Side-chain choices in a nanobody against a Leptotrichia ADP-ribosyltransferase

A glutamate on a strand of the Leptotrichia ADP-ribosyltransferase places a negative charge in a site that also offers aromatic rings and exposed loop backbone. The binder directed at this site is a 115-residue nanobody. All structures and binding effects described here are computed rather than measured, and may be mistaken.

Target sequence: MTKNEIAKNINKTVKGIGRTIALDYKAEFKVGQILTAEKAESWTNGGEFIVETTRKYEYFLNCINEVDVHEVNYDLLSEAETEEDEKYAEEYYEVLGTDEDSYYEKEVLVPAGTKFEIISVADDSAFEEVGYCEITVKRI

Starting nanobody: QLQLVESGGGLVQAGGSMRLSCAASRNIDGLLNGWHRQAPGKQRELVAKIRRGGTYYADSVKGRFTISRDNTKNTVYLQMNSLKVEDTAVYYCAAFDMWGGQSYWGQGTQVTVSS

Predicted starting complex, target first:
């Protein structure tokens, strides 16, 4: 199975999903810009989203309206009743790069092709004042 | 509310080491923690930050300073080695809650590096 295939299995509608983008350079985010998920993207529904590293410029994307998502199921192994269930759970977690202990991430998958419009971009001073720059988006 | 209290600052000779501590009044695991500094006549600047998943350091301190966090003590540390006169500043501990849009700052601790 693939991450794109998992993300197509919509199981929840969530308002207020977020995503962190960490860069070594300042991005050119502009109000009105359309962001498209070229492939399934990992967002969070209020959890602690883990990135592989922290960078100089962190952006926090916050979606203000509802998005249809695949909410990650952290109970697949503990709920498994058959060997087939266990194999499914193991592949699911391997493909997503997660496990049952990562439930605090509250990961949701946004399907490929999902589009967001940038509504606001925090001032550059935010990097020094609060440690990240908030980008408000809406799903279109 | 979240309160942050810095300690460990003082006077140190150039080339020396110092460890700053930041005690939090409650659990800080879900927050972005940072150390900032402000030298006289300069703007406050980010020195280092930490969250679950990694750390970041300003170029001016990379390789000399180490940020760490002890979750059992709700404490953030800044280990400063090979100190330079240019590191002289008031050092502030900070915590940032991205979801709530809240920031919390300590009162600062003076670090003075003498030649």
């Amino acid at each position: 199975m693939t991450k794109n295939e998992i993300a197509k299995n919509i199981n929840k509608t969530v308002k207020g999903i977020g995503r962190t983008i960490a860069l070594d350079y300042k991005a050119e985010f502009k109000v009105g810009q359309i962001l498209t998920a070229e492939k399934a993207e990992s967002w969070t529904n209020g959890g602690e989203f883990i990135v592989e590293t922290t960078r100089k410029y962190e952006y926090f994307l916050n979606c203000i309206n509802e998005v249809d998502v695949h909410e990650v199921n952290y109970d697949l192994l503990s709920e498994a009743e058959t060997e087939e269930d266990e194999k499914y759970a193991e592949e699911y977690y391997e493909v997503l790069g997660t496990d049952e202990d990562s439930y605090y991430e509250k990961e949701v998958l946004v399907p490929a092709g999902t589009k967001f419009e940038i509504i606001s971009v925090a001032d550059d001073s935010a990097f020094e004042e609060v440690g990240y720059c908030e980008i408000t988006v809406k799903r279109i | 509310q979240l309160q942050l209290v810095e300690s460990g600052g003082g006077l140190v000779q150039a080339g020396g080491s110092m460890r700053l501590s930041c005690a939090a009044s409650r659990n800080i695991d879900g927050l972005l923690n940072g150390w900032h500094r402000q030298a006289p006549g300069k703007q406050r600047e980010l020195v280092a930050k930490i969250r679950r998943g990694g750390t970041y350091y300003a170029d001016s301190v990379k390789g000399r300073f180490t940020i760490s966090r002890d979750n059992t003590k709700n404490t953030v540390y800044l280990q400063m080695n090979s100190l330079k006169v240019e590191d002289t500043a008031v050092y502030y501990c900070a915590a940032f809650d991205m979801w709530g849009g809240q920031s919390y700052w300590g009162q600062g601790t003076q670090v003075t590096v003498s030649s």

Numbering is sequential along each chain, with no antibody scheme applied. The glutamate is target Glu58, which initially forms salt bridges with binder Lys49 and Arg51 in CDR2, the second of three binding loops. Each trial edits the parent sequence, meaning the best design so far, and edits are carried forward only where stated.

Trial 1 combines p.Tyr56Thr in CDR2 with p.Met98Leu in CDR3. Binder Tyr56 lies against target Thr54, Arg55 and Lys56, and the methionine against target Phe60 and Tyr132. By the model's reckoning, the variant is a weaker binder than the parent sequence. No reliable pose emerges. Both shorter side chains may lose packing, but their effects cannot be separated.

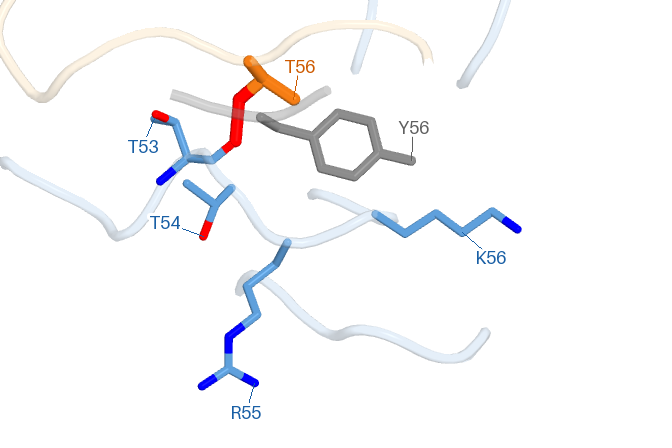
The p.Tyr56Thr edit beside target Thr53 to Lys56, with the old side chain gray, the new one orange and target residues blue. Throughout, dashed lines are the polar contacts of just the one model drawn; some don't hold up in repeat predictions, and the text doesn't count them.

Trial 2 makes p.Met98Phe alone, replacing the methionine that meets target Phe60 and Tyr132. The variant is thought to be about as able to bind as the parent sequence. The ring keeps both contacts and adds target Phe49, apparently without net benefit.

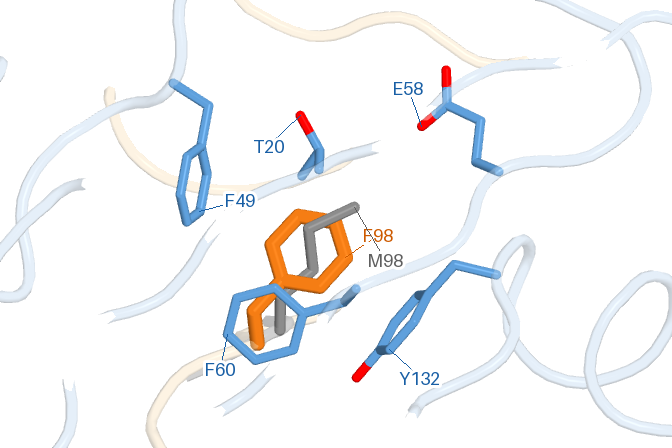
The p.Met98Phe edit among target Phe49, Phe60 and Tyr132.

Trial 3 pairs p.Asp29Gly in CDR1 with p.Arg52Asn in CDR2. The aspartate grazes target Glu48, while the arginine forms a salt bridge with Glu48 and rests against it, Ile50 and Tyr104. Relative to the parent sequence, the pair makes the predicted interaction stronger, and both edits are kept. Binder Asn52 hydrogen-bonds to the backbone of target Phe49, Gly29 remains peripheral, and binder Lys49 gains a hydrogen bond to target Thr54 and packing against Gly131. Removing an acid near Glu48 or shedding the arginine's bulk could each help.

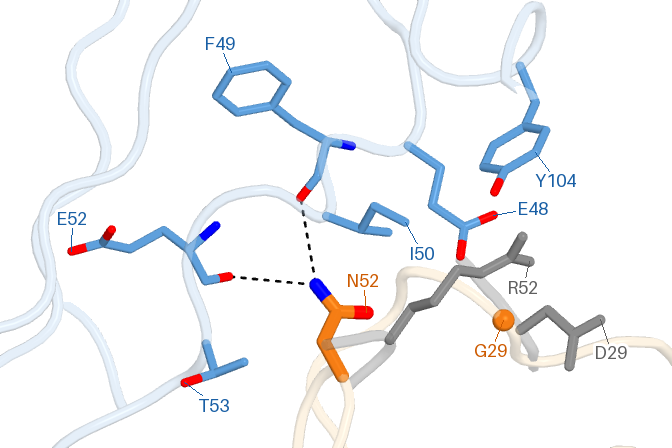
The p.Arg52Asn and p.Asp29Gly edits near target Glu48, Phe49, Ile50 and Tyr104.

Trial 4, p.Asn52Lys, replaces the asparagine bonded to the backbone of target Phe49. The edit is predicted to weaken binding greatly. The variant cannot be placed with confidence, but the result suggests that a long, positive side chain suits this position poorly, despite nearby target acids.

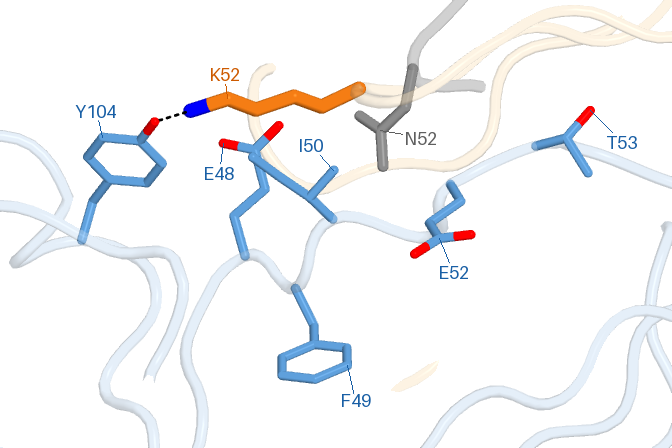
The p.Asn52Lys edit near target Glu48, Phe49 and Glu52.

Trial 5 introduces p.Met98Asp where the methionine now touches target Glu58, Phe60 and Tyr132. Should it be adopted, the target is expected to be held far more weakly. The pose is uncertain, though a carboxylate would probably repel Glu58 and be costly to bury against aromatic rings.

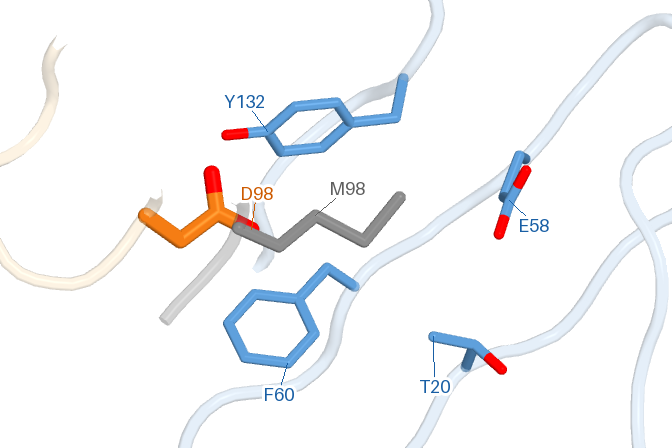
The p.Met98Asp variant laid onto the parent pose, with target Glu58, Phe60 and Tyr132.

Trial 6, p.Asn52Gly, removes the side chain at the position bonded to the backbone of target Phe49. By the model's reckoning, this variant is a stronger binder, and it becomes the parent sequence. Binder Gly52 only brushes target Glu52, but neighbouring binder Arg51 gains a hydrogen bond to target Thr20. Glycine's backbone freedom may let CDR2 settle in a way that outweighs the lost bond.

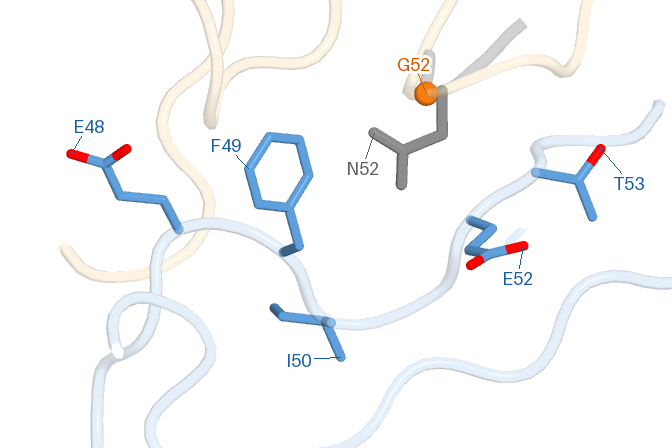
The p.Asn52Gly edit beside target Phe49, Glu52 and Thr53.

Trial 7 makes p.Phe96Met in CDR3, where the ring rests on Val130 in a target helix. The edit is thought to leave the nanobody better able to bind, and it is carried forward. Methionine keeps the Val130 contact, while binder Arg51 gains packing against target Glu52 and Thr54. A flexible hydrophobic chain plausibly fits here more easily than a rigid ring.

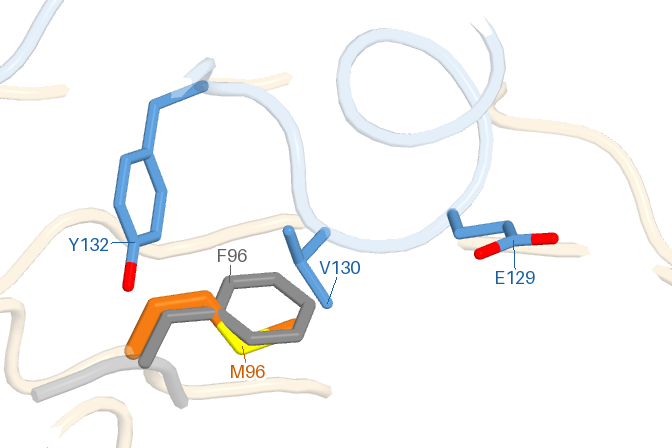
The p.Phe96Met edit beside target Glu129, Val130 and Tyr132.

Trial 8 joins p.Gly30Ala in CDR1 to p.Tyr56Phe. The glycine skims target Glu48 and Phe49, and the tyrosine lies along target Arg55 and Lys56. Relative to the parent sequence, the pair makes the modelled interaction much weaker. The new ring keeps both partners, the alanine presses on Glu48, and binder Arg51 loses its packing with target Glu52. Either the added methyl or the missing hydroxyl could matter, and these modest contact changes do not explain so large a loss.

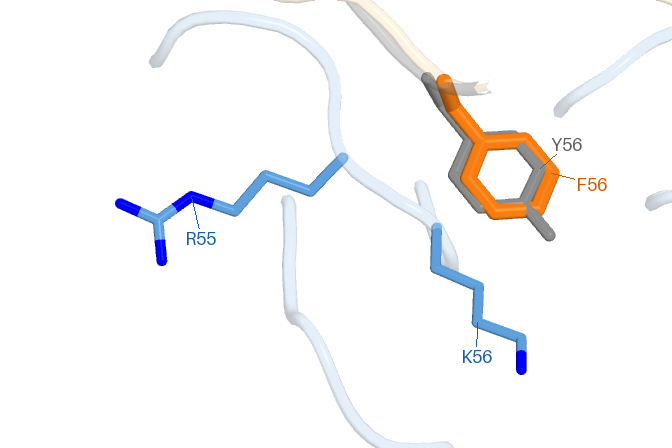
The p.Tyr56Phe edit beside target Arg55 and Lys56.

Trial 9 combines p.Gly30His with p.Thr55Leu in CDR2. The glycine lightly touches target Glu48 and Phe49, as the threonine does target Thr54. Together the edits sharply weaken predicted binding. No dependable pose results, so crowding by either larger side chain is only a conjecture.

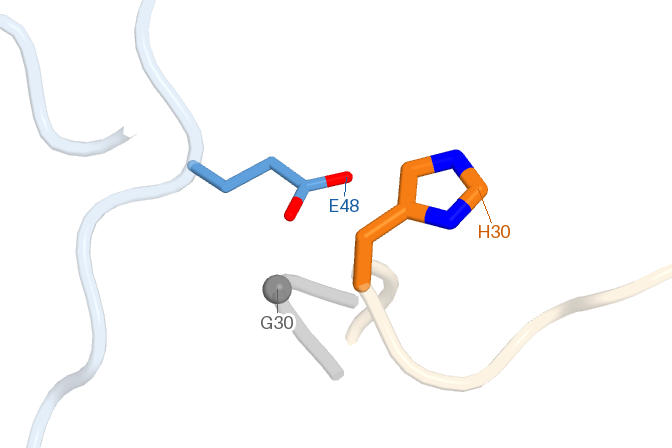
The p.Gly30His edit near target Glu48.

Trial 10 makes p.Thr55Ser and p.Trp99Phe. The threonine grazes target Thr54, whereas the CDR3 tryptophan covers target Ile17, Gly18, Thr44, Gly46, Phe49 and Phe60 and hydrogen-bonds to the Gly47 backbone. Should both be adopted, the target is expected to be held more weakly. Serine still grazes Thr54, and phenylalanine keeps the packing partners but loses the hydrogen bond. Binder Arg51 also trades packing on target Thr54 for Thr20. Loss of the indole NH donor is a plausible cause, although neither edit is tested alone.

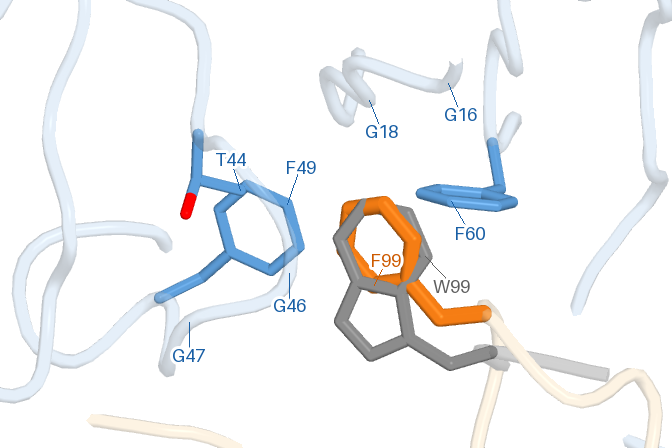
The p.Trp99Phe edit among target Gly18, Thr44, Gly47, Phe49 and Phe60.

Trial 11, p.Arg51Tyr, replaces an arginine that forms a salt bridge with target Glu58, hydrogen-bonds to Thr20 and lies against Glu52 and Thr54. By the model's reckoning, the variant is a far weaker binder than the parent sequence. Its contacts are unresolved, but a neutral ring presumably cannot replace the charge pairing.

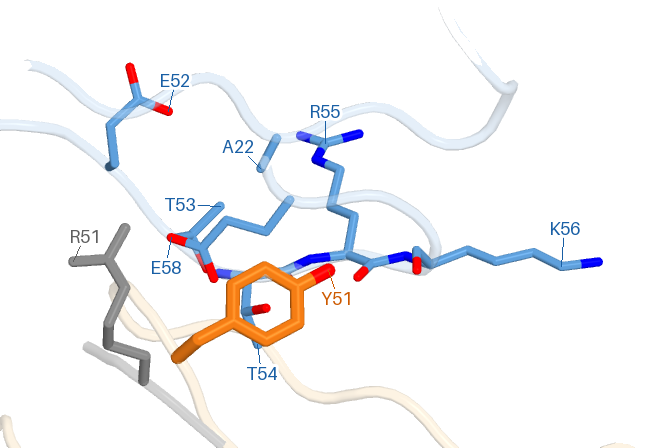
The p.Arg51Tyr variant laid onto the parent pose, with target Glu52, Thr54 and Glu58.

Trial 12 makes p.Lys49Tyr. The lysine sits against target Thr54 and Gly131, hydrogen-bonding to Thr54 and to the backbones of Arg55 and Gly131. The edit is thought to leave the nanobody much less able to bind. There is no trustworthy pose, though tyrosine seems unlikely to bridge two target loops as a slender, amine-tipped chain does.

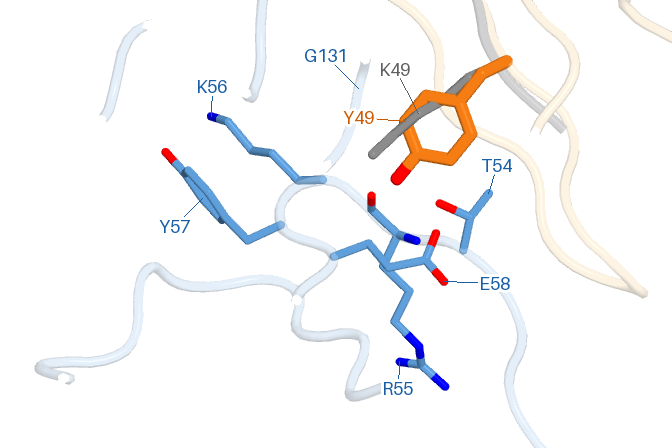
The p.Lys49Tyr variant laid onto the parent pose, with target Thr54, Arg55 and Gly131.

Trial 13, p.Gly53Ser, alters a CDR2 glycine that just reaches target Thr53. Relative to the parent sequence, the computed interaction is neither clearly stronger nor weaker, and glycine stays. Serine makes only glancing contact with target Glu52 and Thr53, suggesting room for a small side chain but little for it to do.

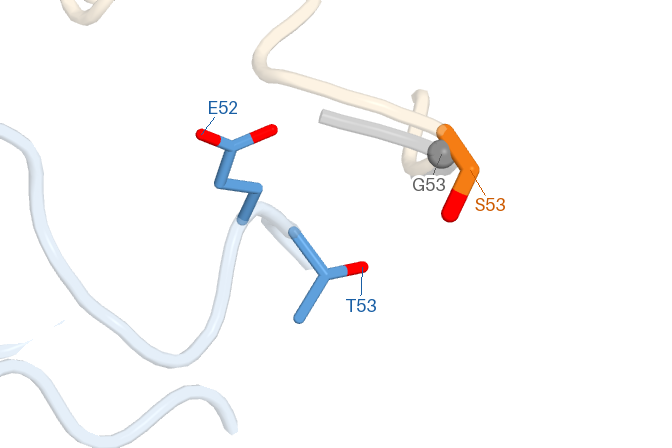
The p.Gly53Ser edit near target Glu52 and Thr53.

Trial 14 introduces p.Met96Tyr where the methionine rests on target Val130. The edit is predicted to weaken binding severely. Tyrosine reaches target Gly131 and Tyr132 as well as Val130, but binder Leu32 loses its contacts with Gly131 and Tyr132. The ring may displace that leucine, a cost apparently not offset by binder Glu45 moving away from the like charge of target Glu128.

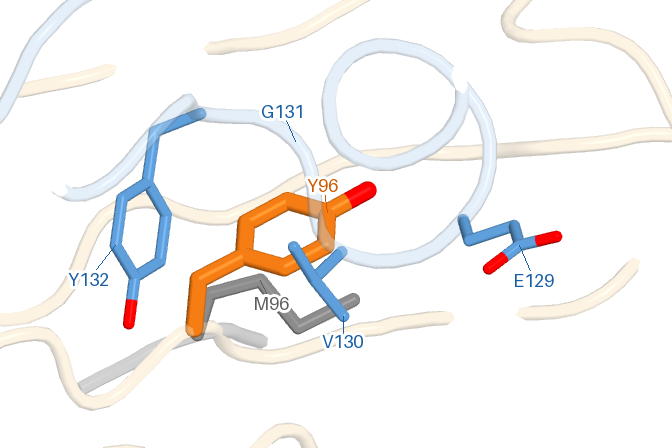
The p.Met96Tyr edit beside target Val130, Gly131 and Tyr132.

Trial 15 repeats p.Met98Phe in the present parent sequence, whose methionine touches target Thr20, Phe49, Glu58, Phe60 and Tyr132. Should it be adopted here, the target is expected to be held far more weakly. The ring keeps every partner except Phe49, and binder Arg51 loses packing with target Glu52. Since this edit is neutral in trial 2, the position may now be too closely enclosed for a ring.

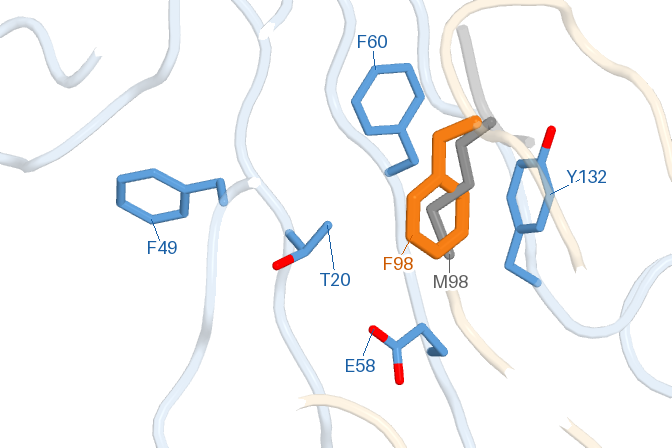
The p.Met98Phe edit among target Thr20, Phe49, Glu58, Phe60 and Tyr132.

Trial 16 pairs p.Leu32Val in CDR1 with p.Gly54Asp in CDR2. The leucine contacts target Thr54, Gly131 and Tyr132, and the glycine skims target Thr53 and Thr54. By the model's reckoning, the variant is a much weaker binder than the parent sequence. Its pose is uncertain. Valine's shorter reach, a new acid near an acidic surface, or both could be responsible.

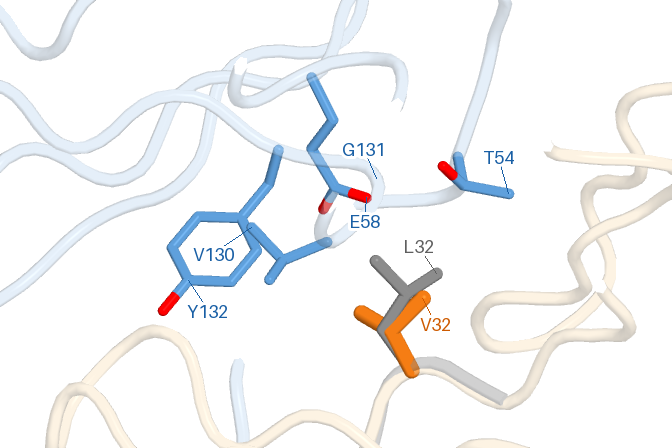
The p.Leu32Val edit laid onto the parent pose, with target Thr54, Gly131 and Tyr132.

Trial 17 returns to p.Met98Asp, with the methionine now set among target Thr20, Phe49, Glu58, Phe60 and Tyr132. The edit is thought to leave the nanobody far less able to bind. As in trial 5, no reliable pose emerges, and burying a negative charge near Glu58 is the likely difficulty.

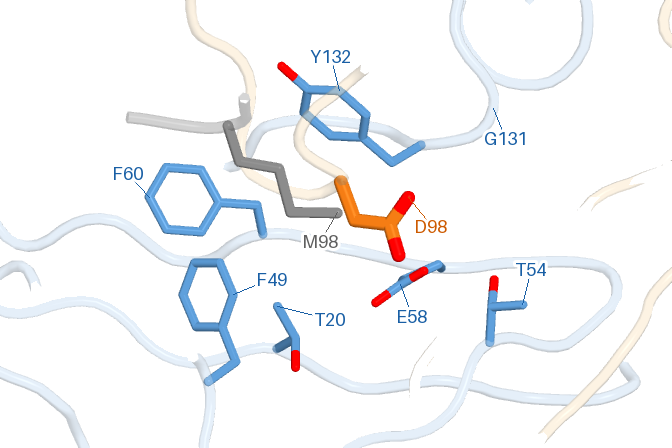
The p.Met98Asp variant laid onto the parent pose, with target Phe49, Glu58, Phe60 and Tyr132.

Trial 18, p.Met98Arg, puts a positive charge where the methionine meets target Glu58, Thr20 and the same aromatic rings. Relative to the parent sequence, it makes the predicted interaction much weaker. The variant cannot be confidently placed. With both charges disfavored, this pocket appears to need a nonpolar occupant of suitable size more than a partner for Glu58.

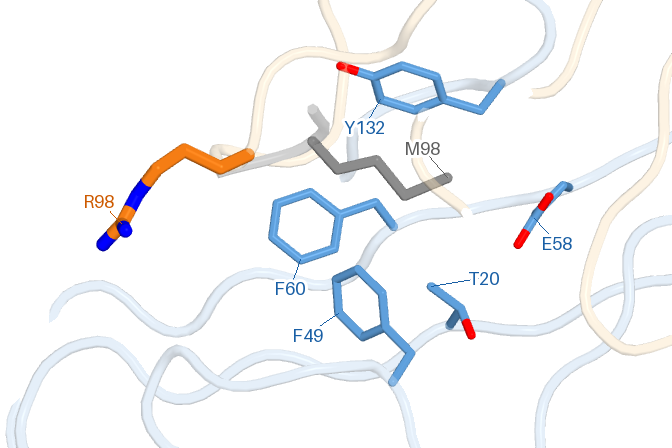
The p.Met98Arg variant laid onto the parent pose, with target Thr20, Phe49, Glu58, Phe60 and Tyr132.

The best design overall is the trial 7 variant, which differs from the start by p.Asp29Gly, p.Arg52Gly and p.Phe96Met. It is predicted to bind far better than the start, with a confidently modelled interface.

Final nanobody: QLQLVESGGGLVQAGGSMRLSCAASRNIGGLLNGWHRQAPGKQRELVAKIRGGGTYYADSVKGRFTISRDNTKNTVYLQMNSLKVEDTAVYYCAAMDMWGGQSYWGQGTQVTVSS

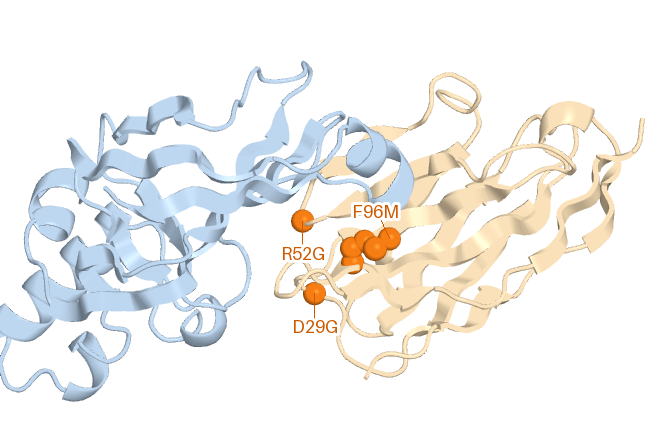
The whole final complex, with the target pale blue, the binder pale orange and side chains that differ from the start as orange spheres.

Against this target, the predictions favor a binder that combines polar anchors with well-fitted hydrophobic packing. In CDR2, Arg51 pairs with target Glu58, Lys49 bonds to two target loops, and Tyr56 lies along target Arg55 and Lys56. In CDR3, flexible, uncharged methionines suit position 96, against target Val130, and position 98, in the aromatic pocket, while Trp99 supplies a broad ring and a hydrogen bond. Binder Leu32 covers target Gly131 and Tyr132, and framework His36 and Leu46 hydrogen-bond with target Glu128.

The predictions also favor glycine at binder position 52. They disfavor lysine there, tyrosine at 49 or 51, aromatic rings at 96, and either charge at 98, where the best design does not tolerate phenylalanine either. Keeping binder Gly29, Gly30, Leu32, Gly54, Thr55, Tyr56 and Trp99 looks prudent, although that advice rests only on paired edits.